Substitutions in a nanobody against a bacterial response regulator

The starting design was a 120-residue nanobody (VHH) that the modelling could not place reliably on its target, a response regulator from Alphaproteobacteria. All structures and binding effects here were computed, not measured.

Target sequence: MQKKILIVEDNALNLRLFNDLLAAEGYDTVTSNGEGDIAGLARTTRPDLIVMDMRLAQNDGLETTRRIKRDETTRAIPVIAITGCAMAGDEERIMATGCADYLTKPVTLQGFLSSVRRHMH

Starting nanobody: QVKLQQSGGGLVQPGGSLRLSCAASESISPLSILGWYRQAPGNQRELVATIFLVRSPKYADSVKGRFTISRDNAKNTVYLQMNNLEPGDTAVYYCNLIKFGRLLVPEDYWGQGTQVTVSS

Modelled complex:
């Protein structure tokens, strides 16, 4: 079966870009614009990997990741965090949630795909 | 600055066919995402079809089996073949290009729009 990736991004253009890029690489994709119960979506769709933009207008990406990592049904799913320009301590806070990787914008195409491949079992 | 020049719209009878074309003013990178959107009066712009690297194109449910998106990289052109047209397909159709380089910072370009009218 095709590996499934949940992509969480509230910018519509970035969401289209990430979705279409990962679909072209052969992954099945589920998208979220960051609204609603993202942790619930992870439970119901059971993705093999989550790409999480930590800057979400409606939700706290850090807290959402913590919920995913506390839930026995989803905690094993690797989370790749994508964030804007880091402030002091941002990387430590993000990695403390249990993320598998942390990428800062602007993200290189090769860096993004390499991170996904590295963390996909 | 990429310009997208559209052509091929018009008035057709139900059951008819049209082919829309969208030519880019410069070479289109293989990493570009090309698409067609449409907007009927009073509605938001909606996805019709997208294509990336000539792989599994994606279509809106309402057009599956009737519309085909294709890409000619040598001519920097994307096409939308529309068959078995229905009055509900009446809209202004927009070509879209998402261009990016080695950094995933997308640049979004739109064509000028082409009216498609299916008589009722």
């Amino acid at each position: 079966m095709q590996k499934k990736i949940l992509i969480v991004e509230d910018n519509a253009l970035n969401l289209r870009l990430f979705n279409d890029l990962l679909a072209a690489e052969g992954y099945d994709t589920v998208t979220s614009n960051g609204e609603g119960d993202i942790a619930g979506l992870a439970r119901t769709t059971r993705p093999d990997l989550i790409v999480m933009d930590m800057r979400l207008a409606q939700n706290d990406g850090l807290e959402t990741t913590r919920r995913i990592k506390r839930d026995e049904t989803t905690r094993a799913i690797p989370v790749i965090a994508i964030t804007g320009c880091a402030m002091a301590g941002d990387e430590e806070r993000i990695m403390a949630t249990g993320c598998a990787d942390y990428l800062t914008k602007p993200v290189t195409l090769q860096g993004f795909l390499s991170s996904v491949r590295r963390h996909m079992h | 600055q990429v310009k997208l020049q559209q052509s091929g719209g018009g008035l057709v009878q139900p059951g008819g066919s049209l082919r829309l074309s969208c030519a880019a003013s410069e070479s289109i990178s293989p990493l570009s995402i090309l698409g067609w959107y449409r907007q009927a009066p009073g509605n938001q712009r909606e996805l019709v079809a997208t294509i990336f690297l000539v792989r599994s194109p994606k279509y809106a449910d309402s057009v599956k089996g009737r519309f085909t998106i294709s890409r000619d990289n040598a001519k920097n052109t994307v096409y939308l073949q529309m068959n078995n047209l229905e009055p509900g397909d009446t809209a202004v159709y927009y070509c879209n290009l998402i261009k990016f380089g080695r950094l995933l910072v997308p640049e979004d370009y739109w064509g000028q729009g082409t009216q498609v009218t299916v008589s009722s």

Residues are numbered sequentially along each chain, without an antibody numbering scheme. Every substitution was made in the nanobody and compared with the baseline, the best design up to that step.

Step 1. After isoleucine 98 to aspartate and leucine 104 to valine, both in CDR3, predicted affinity decreased. One added charge and the other shortened a hydrophobic side chain, but neither design had a dependable pose to explain the loss. Both were dropped.

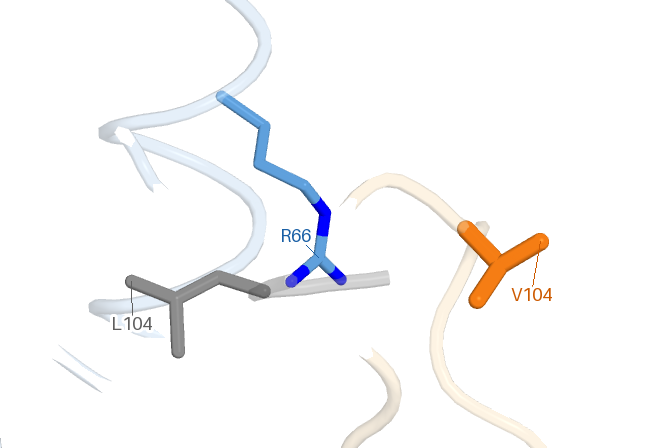
Leucine 104 to valine with target Arg66, the old binder laid onto the new pose (old side chain gray, new orange, target residues blue). Dashes in these pictures mark polar contacts in a single prediction; the description keeps to bonds found in a majority of the models.

Step 2. Isoleucine 33 to valine in CDR1, with phenylalanine 100 to tryptophan in CDR3, made the binder less potent in the prediction. One side chain shrank and the other grew, and the placement stayed too uncertain to interpret. The baseline stood.

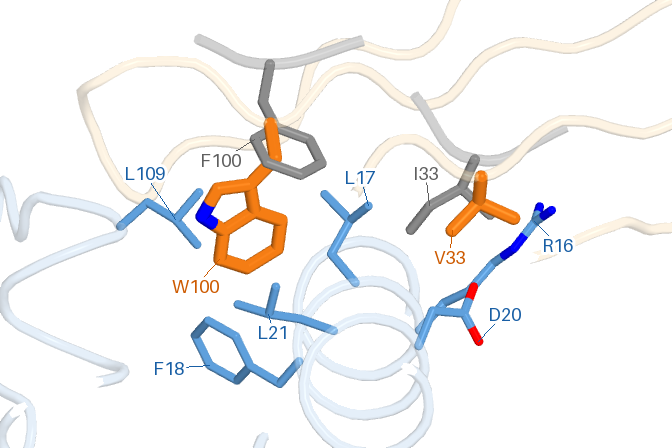
Isoleucine 33 to valine and phenylalanine 100 to tryptophan, with target Arg16, Leu17, Phe18, Asp20, Leu21 and Leu109.

Step 3. Phenylalanine 100 to tyrosine weakened predicted affinity. The added hydroxyl alone was responsible, though no reliable contacts showed why. Phe100 stayed.

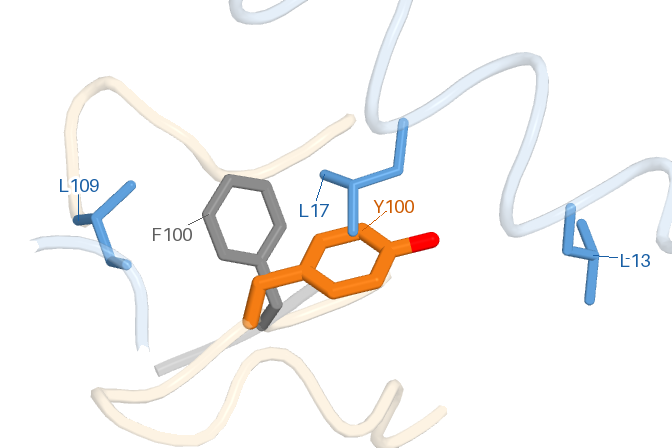
Phenylalanine 100 to tyrosine, with target Leu13, Leu17 and Leu109.

Step 4. For isoleucine 98 to leucine with proline 106 to threonine, both in CDR3, the computed verdict was unfavorable. Removing a proline can loosen a loop, but the pose remained unresolved and neither substitution could be singled out. Neither was kept.

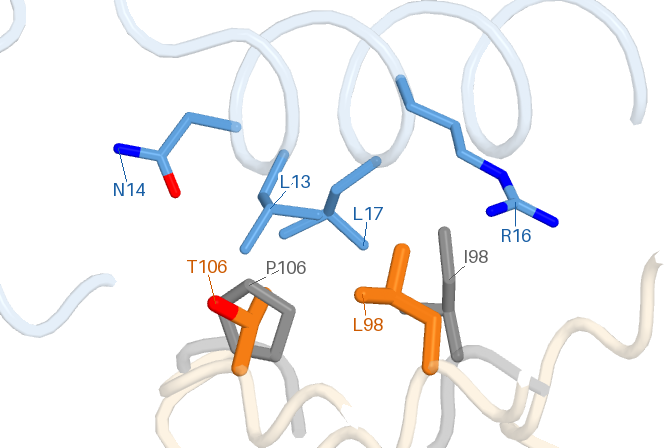
Isoleucine 98 to leucine and proline 106 to threonine, with target Leu13, Asn14, Arg16 and Leu17.

Step 5. Following isoleucine 98 to tryptophan, predicted affinity increased, and a credible pose emerged. Trp98 lay against the target's helical Leu13, Arg16, Leu17 and Asp20, and hydrogen-bonded to Asp20. A broad ring with an NH donor plausibly suited this mix of oily and charged surface. This became the baseline.

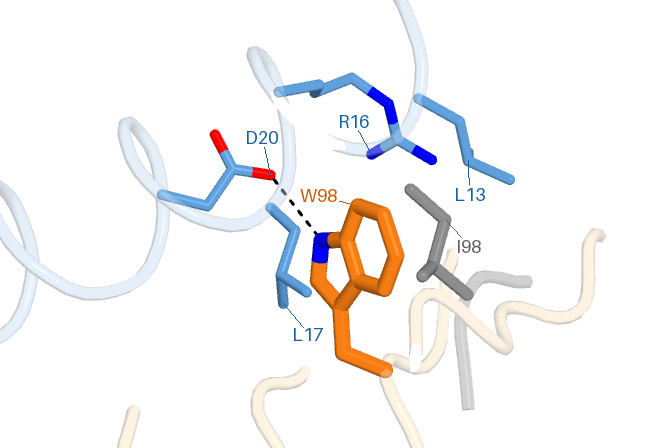
Isoleucine 98 to tryptophan, with target Leu13, Arg16, Leu17 and Asp20.

Step 6. Isoleucine 33 to methionine, with leucine 103 to phenylalanine in CDR3, made the binder more potent in the model. Ile33 had touched target Leu21, and the longer, flexible methionine also reached Asp20. Phe103 met the same target loop residues as leucine, Pro106 and Thr108. Binder Phe52 lost its contact with target Glu25, and binder Asn96 its hydrogen bond to target Arg16. Methionine's reach may have helped, but credit could not be divided. Both were carried forward.

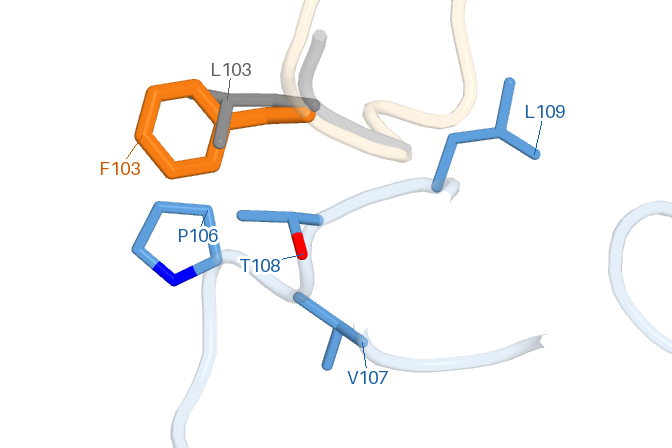
Leucine 103 to phenylalanine, with target Pro106, Val107, Thr108 and Leu109.

Step 7. Aspartate 108 to tryptophan, in CDR3, greatly weakened predicted affinity. Asp108 had formed a salt bridge with target Arg16, and the variant had no reliable pose. A bulky, neutral ring probably both forfeited that pairing and crowded the site. Asp108 stayed.

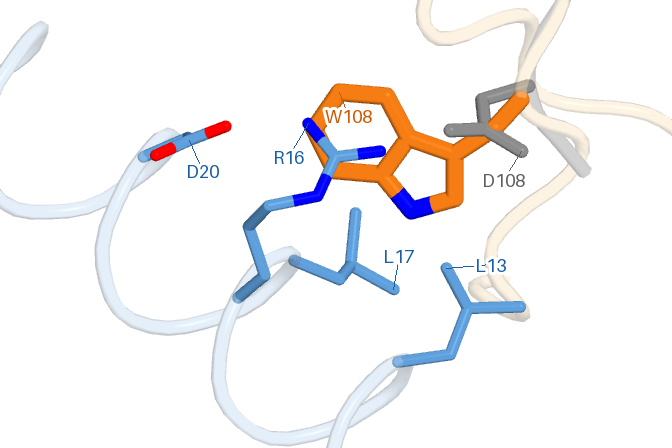
Aspartate 108 to tryptophan, laid onto the earlier pose, with target Leu13, Arg16, Leu17 and Asp20.

Step 8. For arginine 55 to lysine in CDR2, with proline 106 to arginine, the computed verdict was strongly unfavorable. Arg55 had salt-bridged target Glu25, despite sitting near the like-charged target Arg117, and binder Pro106 had rested on target Leu13. The variant could not be placed with confidence. Lysine preserved the charge, so swapping a rigid, nonpolar proline for arginine looked the harsher change, though it was not tested alone. Both were discarded.

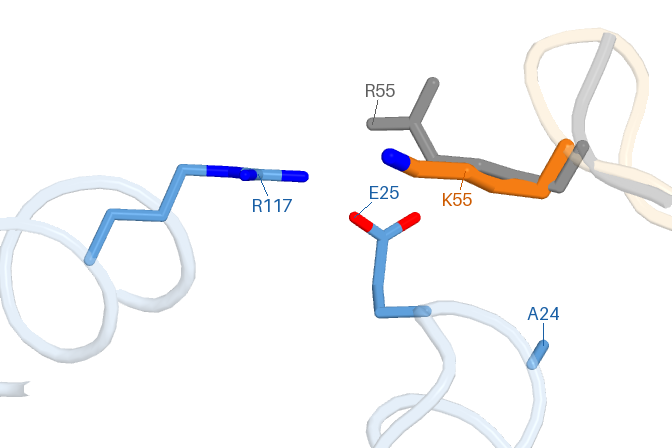
Arginine 55 to lysine, laid onto the earlier pose, with target Ala24, Glu25 and Arg117.

Step 9. With tryptophan 98 to leucine, predicted affinity was roughly maintained. Leucine kept target Leu13 and Leu17 but gave up the Arg16 contact and the Asp20 hydrogen bond. Binder Trp110 also left target Arg16, while binder Asn96 regained its hydrogen bond there. Binder Leu104 and Asp108 picked up target Phe18 and Leu13, respectively. These gains seemed to offset the losses, and the baseline kept Trp98.

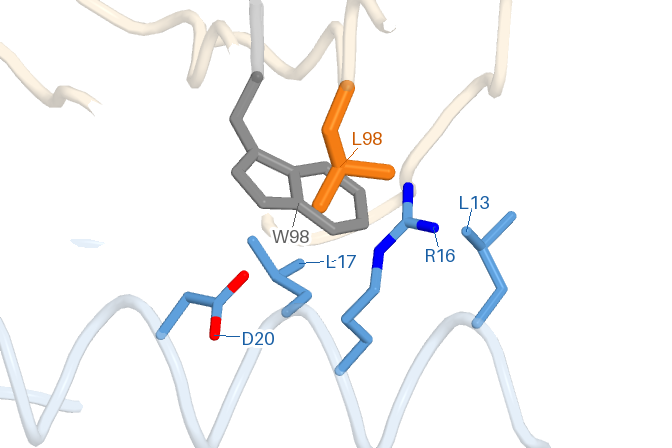
Tryptophan 98 to leucine, with target Leu13, Arg16, Leu17 and Asp20.

Step 10. Arginine 55 to phenylalanine with leucine 104 to tyrosine left the binder far less potent in the prediction. Leu104 had nestled among target Leu21, Leu109 and Phe112, its backbone hydrogen-bonded to that of target Val107. The variant lost any dependable pose. A larger, more polar tyrosine may not have fitted, but Arg55's salt bridge to target Glu25 was removed too. Neither was adopted.

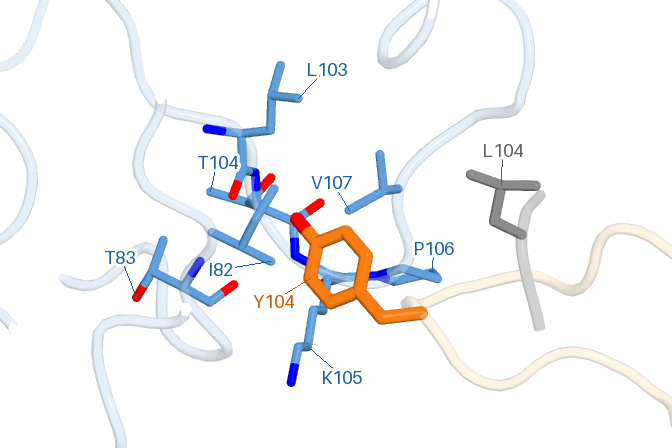
Leucine 104 to tyrosine, laid onto the earlier pose, with target Ile82, Thr83 and Leu103 through Val107.

Step 11. Lysine 58 to arginine in CDR2, with phenylalanine 103 to leucine, left predicted affinity about as it was. Lys58 had only grazed target Ala23, whereas arginine lay against Ala24 and Gly26 without pairing its charge. Binder position 103 still covered target Pro106 and Thr108, suggesting that either hydrophobic side chain could serve. The baseline was unchanged.

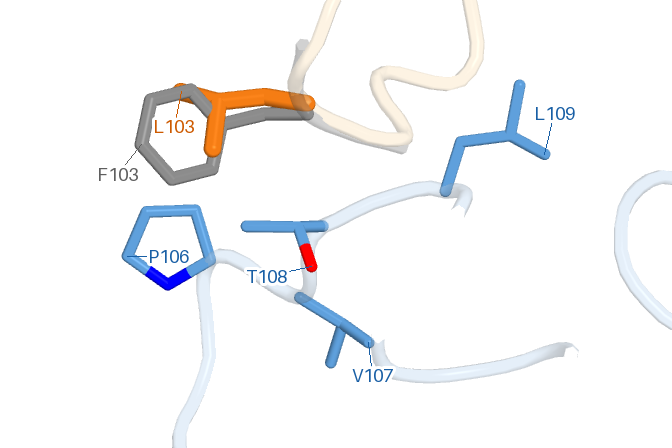
Phenylalanine 103 to leucine, with target Pro106, Val107, Thr108 and Leu109.

Step 12. For methionine 33 to isoleucine with aspartate 108 to glutamate, the computed verdict was unfavorable. Isoleucine kept target Leu21 but lost Asp20, while glutamate preserved the salt bridge to target Arg16. Binder Phe52 and Leu104 gained target Glu25 and Phe18, respectively, and binder Trp110 lost target Arg16. The result fitted a preference for methionine, though the longer acid might also have cost something. Both were dropped.

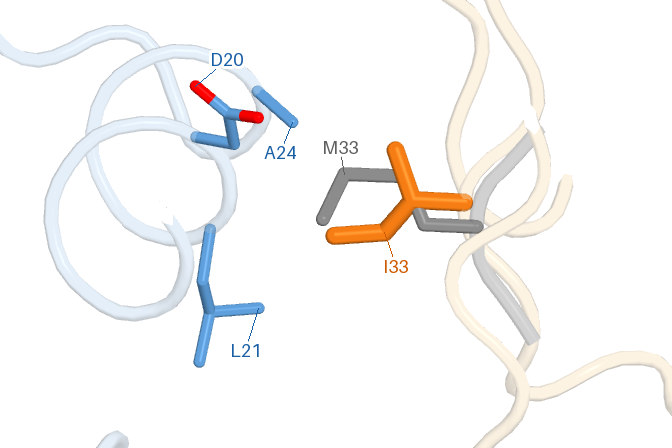
Methionine 33 to isoleucine, with target Asp20, Leu21 and Ala24.

Step 13. After phenylalanine 52 to arginine in CDR2 and aspartate 108 to glycine, predicted affinity decreased. Arg52 traded packing on target Leu21, Ala24 and Leu109 for a salt bridge to Glu25. Gly108 made no lasting contact, and binder Tyr37 lost its hydrogen bond to target Arg16. The new bridge, plus contacts from binder Thr50 to target Ala24 and binder Trp98 to target Asp20, apparently could not repay the lost packing and Arg16 pairing. The baseline held.

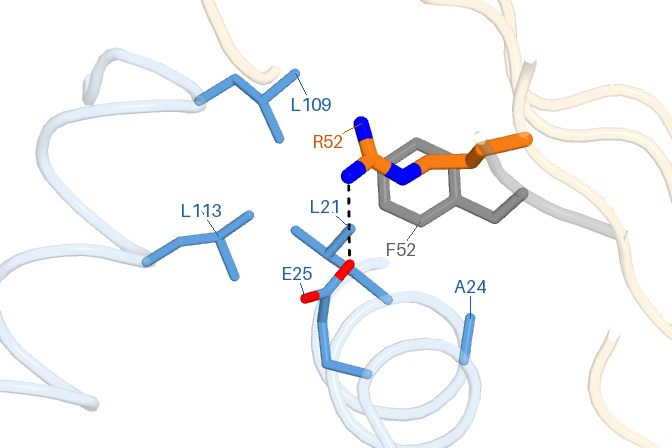
Phenylalanine 52 to arginine, with target Leu21, Ala24, Glu25, Leu109 and Leu113.

Step 14. Leucine 31 to valine in CDR1, with lysine 58 to glutamate, left the modelled binder far less potent. The original residues had only brushed target Leu109 and Ala23, respectively, so lost contacts hardly explained why the pose became unreliable. Repulsion between Glu58 and target acids such as Asp20 and Glu25 was one possibility. Neither was kept.

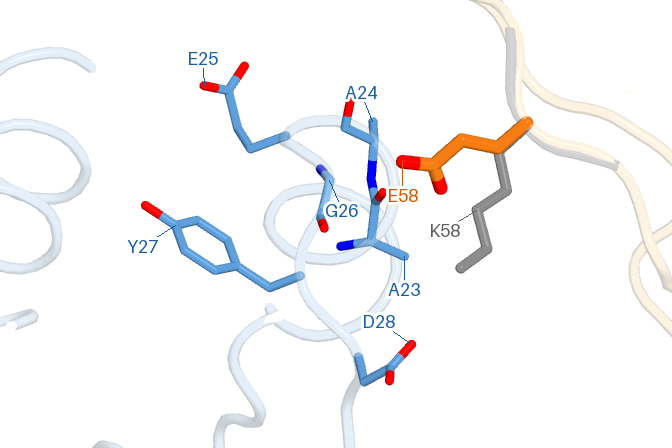
Lysine 58 to glutamate, laid onto the earlier pose, with target Ala23 through Asp28.

Step 15. Lysine 58 to arginine with tryptophan 98 to leucine improved predicted affinity. Arg58 now rested on target Ala23 and salt-bridged Asp20, which lost its hydrogen bonds from binder Trp98 and Tyr37. Leu98 still covered target Leu13, Arg16 and Leu17. Binder Asn96 bonded to target Arg16 as Trp110 left it, and binder Phe100 and Leu104 gained target Leu21 and Phe18, respectively. Neither substitution had brought a gain in steps 9 and 11, so the smaller leucine may have freed target Asp20 for arginine. Both were kept.

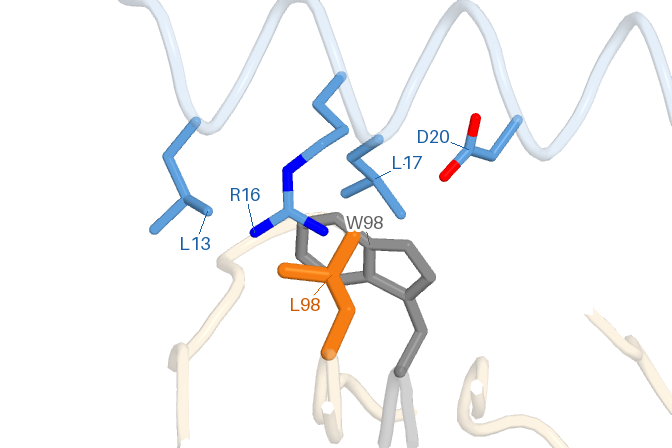
Tryptophan 98 to leucine, with target Leu13, Arg16, Leu17 and Asp20.

That design was the best overall, differing from the start by Met33, Arg58, Leu98 and Phe103. It was predicted to bind far better, with a moderately confident interface.

Final nanobody: QVKLQQSGGGLVQPGGSLRLSCAASESISPLSMLGWYRQAPGNQRELVATIFLVRSPRYADSVKGRFTISRDNAKNTVYLQMNNLEPGDTAVYYCNLLKFGRFLVPEDYWGQGTQVTVSS

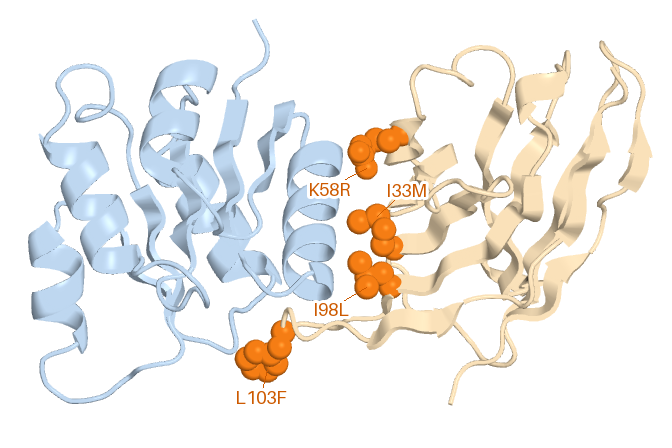
The final complex, with the target pale blue, the binder pale orange and side chains that differ from the start as orange spheres.

The predictions favored hydrophobic cover for the target's helical Leu13, Leu17, Phe18, Leu21, Leu109 and Phe112. Binder Leu104 sat at the center, supported by Leu31, Met33, Phe52, Leu98, Phe100 and Pro106. Binder Phe103 covered the target loop, while the backbones of Arg102 and Leu104 hydrogen-bonded to target Leu109 and Val107, respectively.

They also favored partners for two target charges. Arg16 took an acid at binder position 108 and hydrogen bonds from framework Tyr37 and CDR3 Asn96, while Asp20 took arginine at binder position 58 when leucine occupied 98. The clearest substitution to avoid was tryptophan at 108. On the weaker evidence of paired substitutions, the predictions also disfavored an acid at 58, arginine at 52, and replacing Arg55, Leu104 or Pro106 in the binder.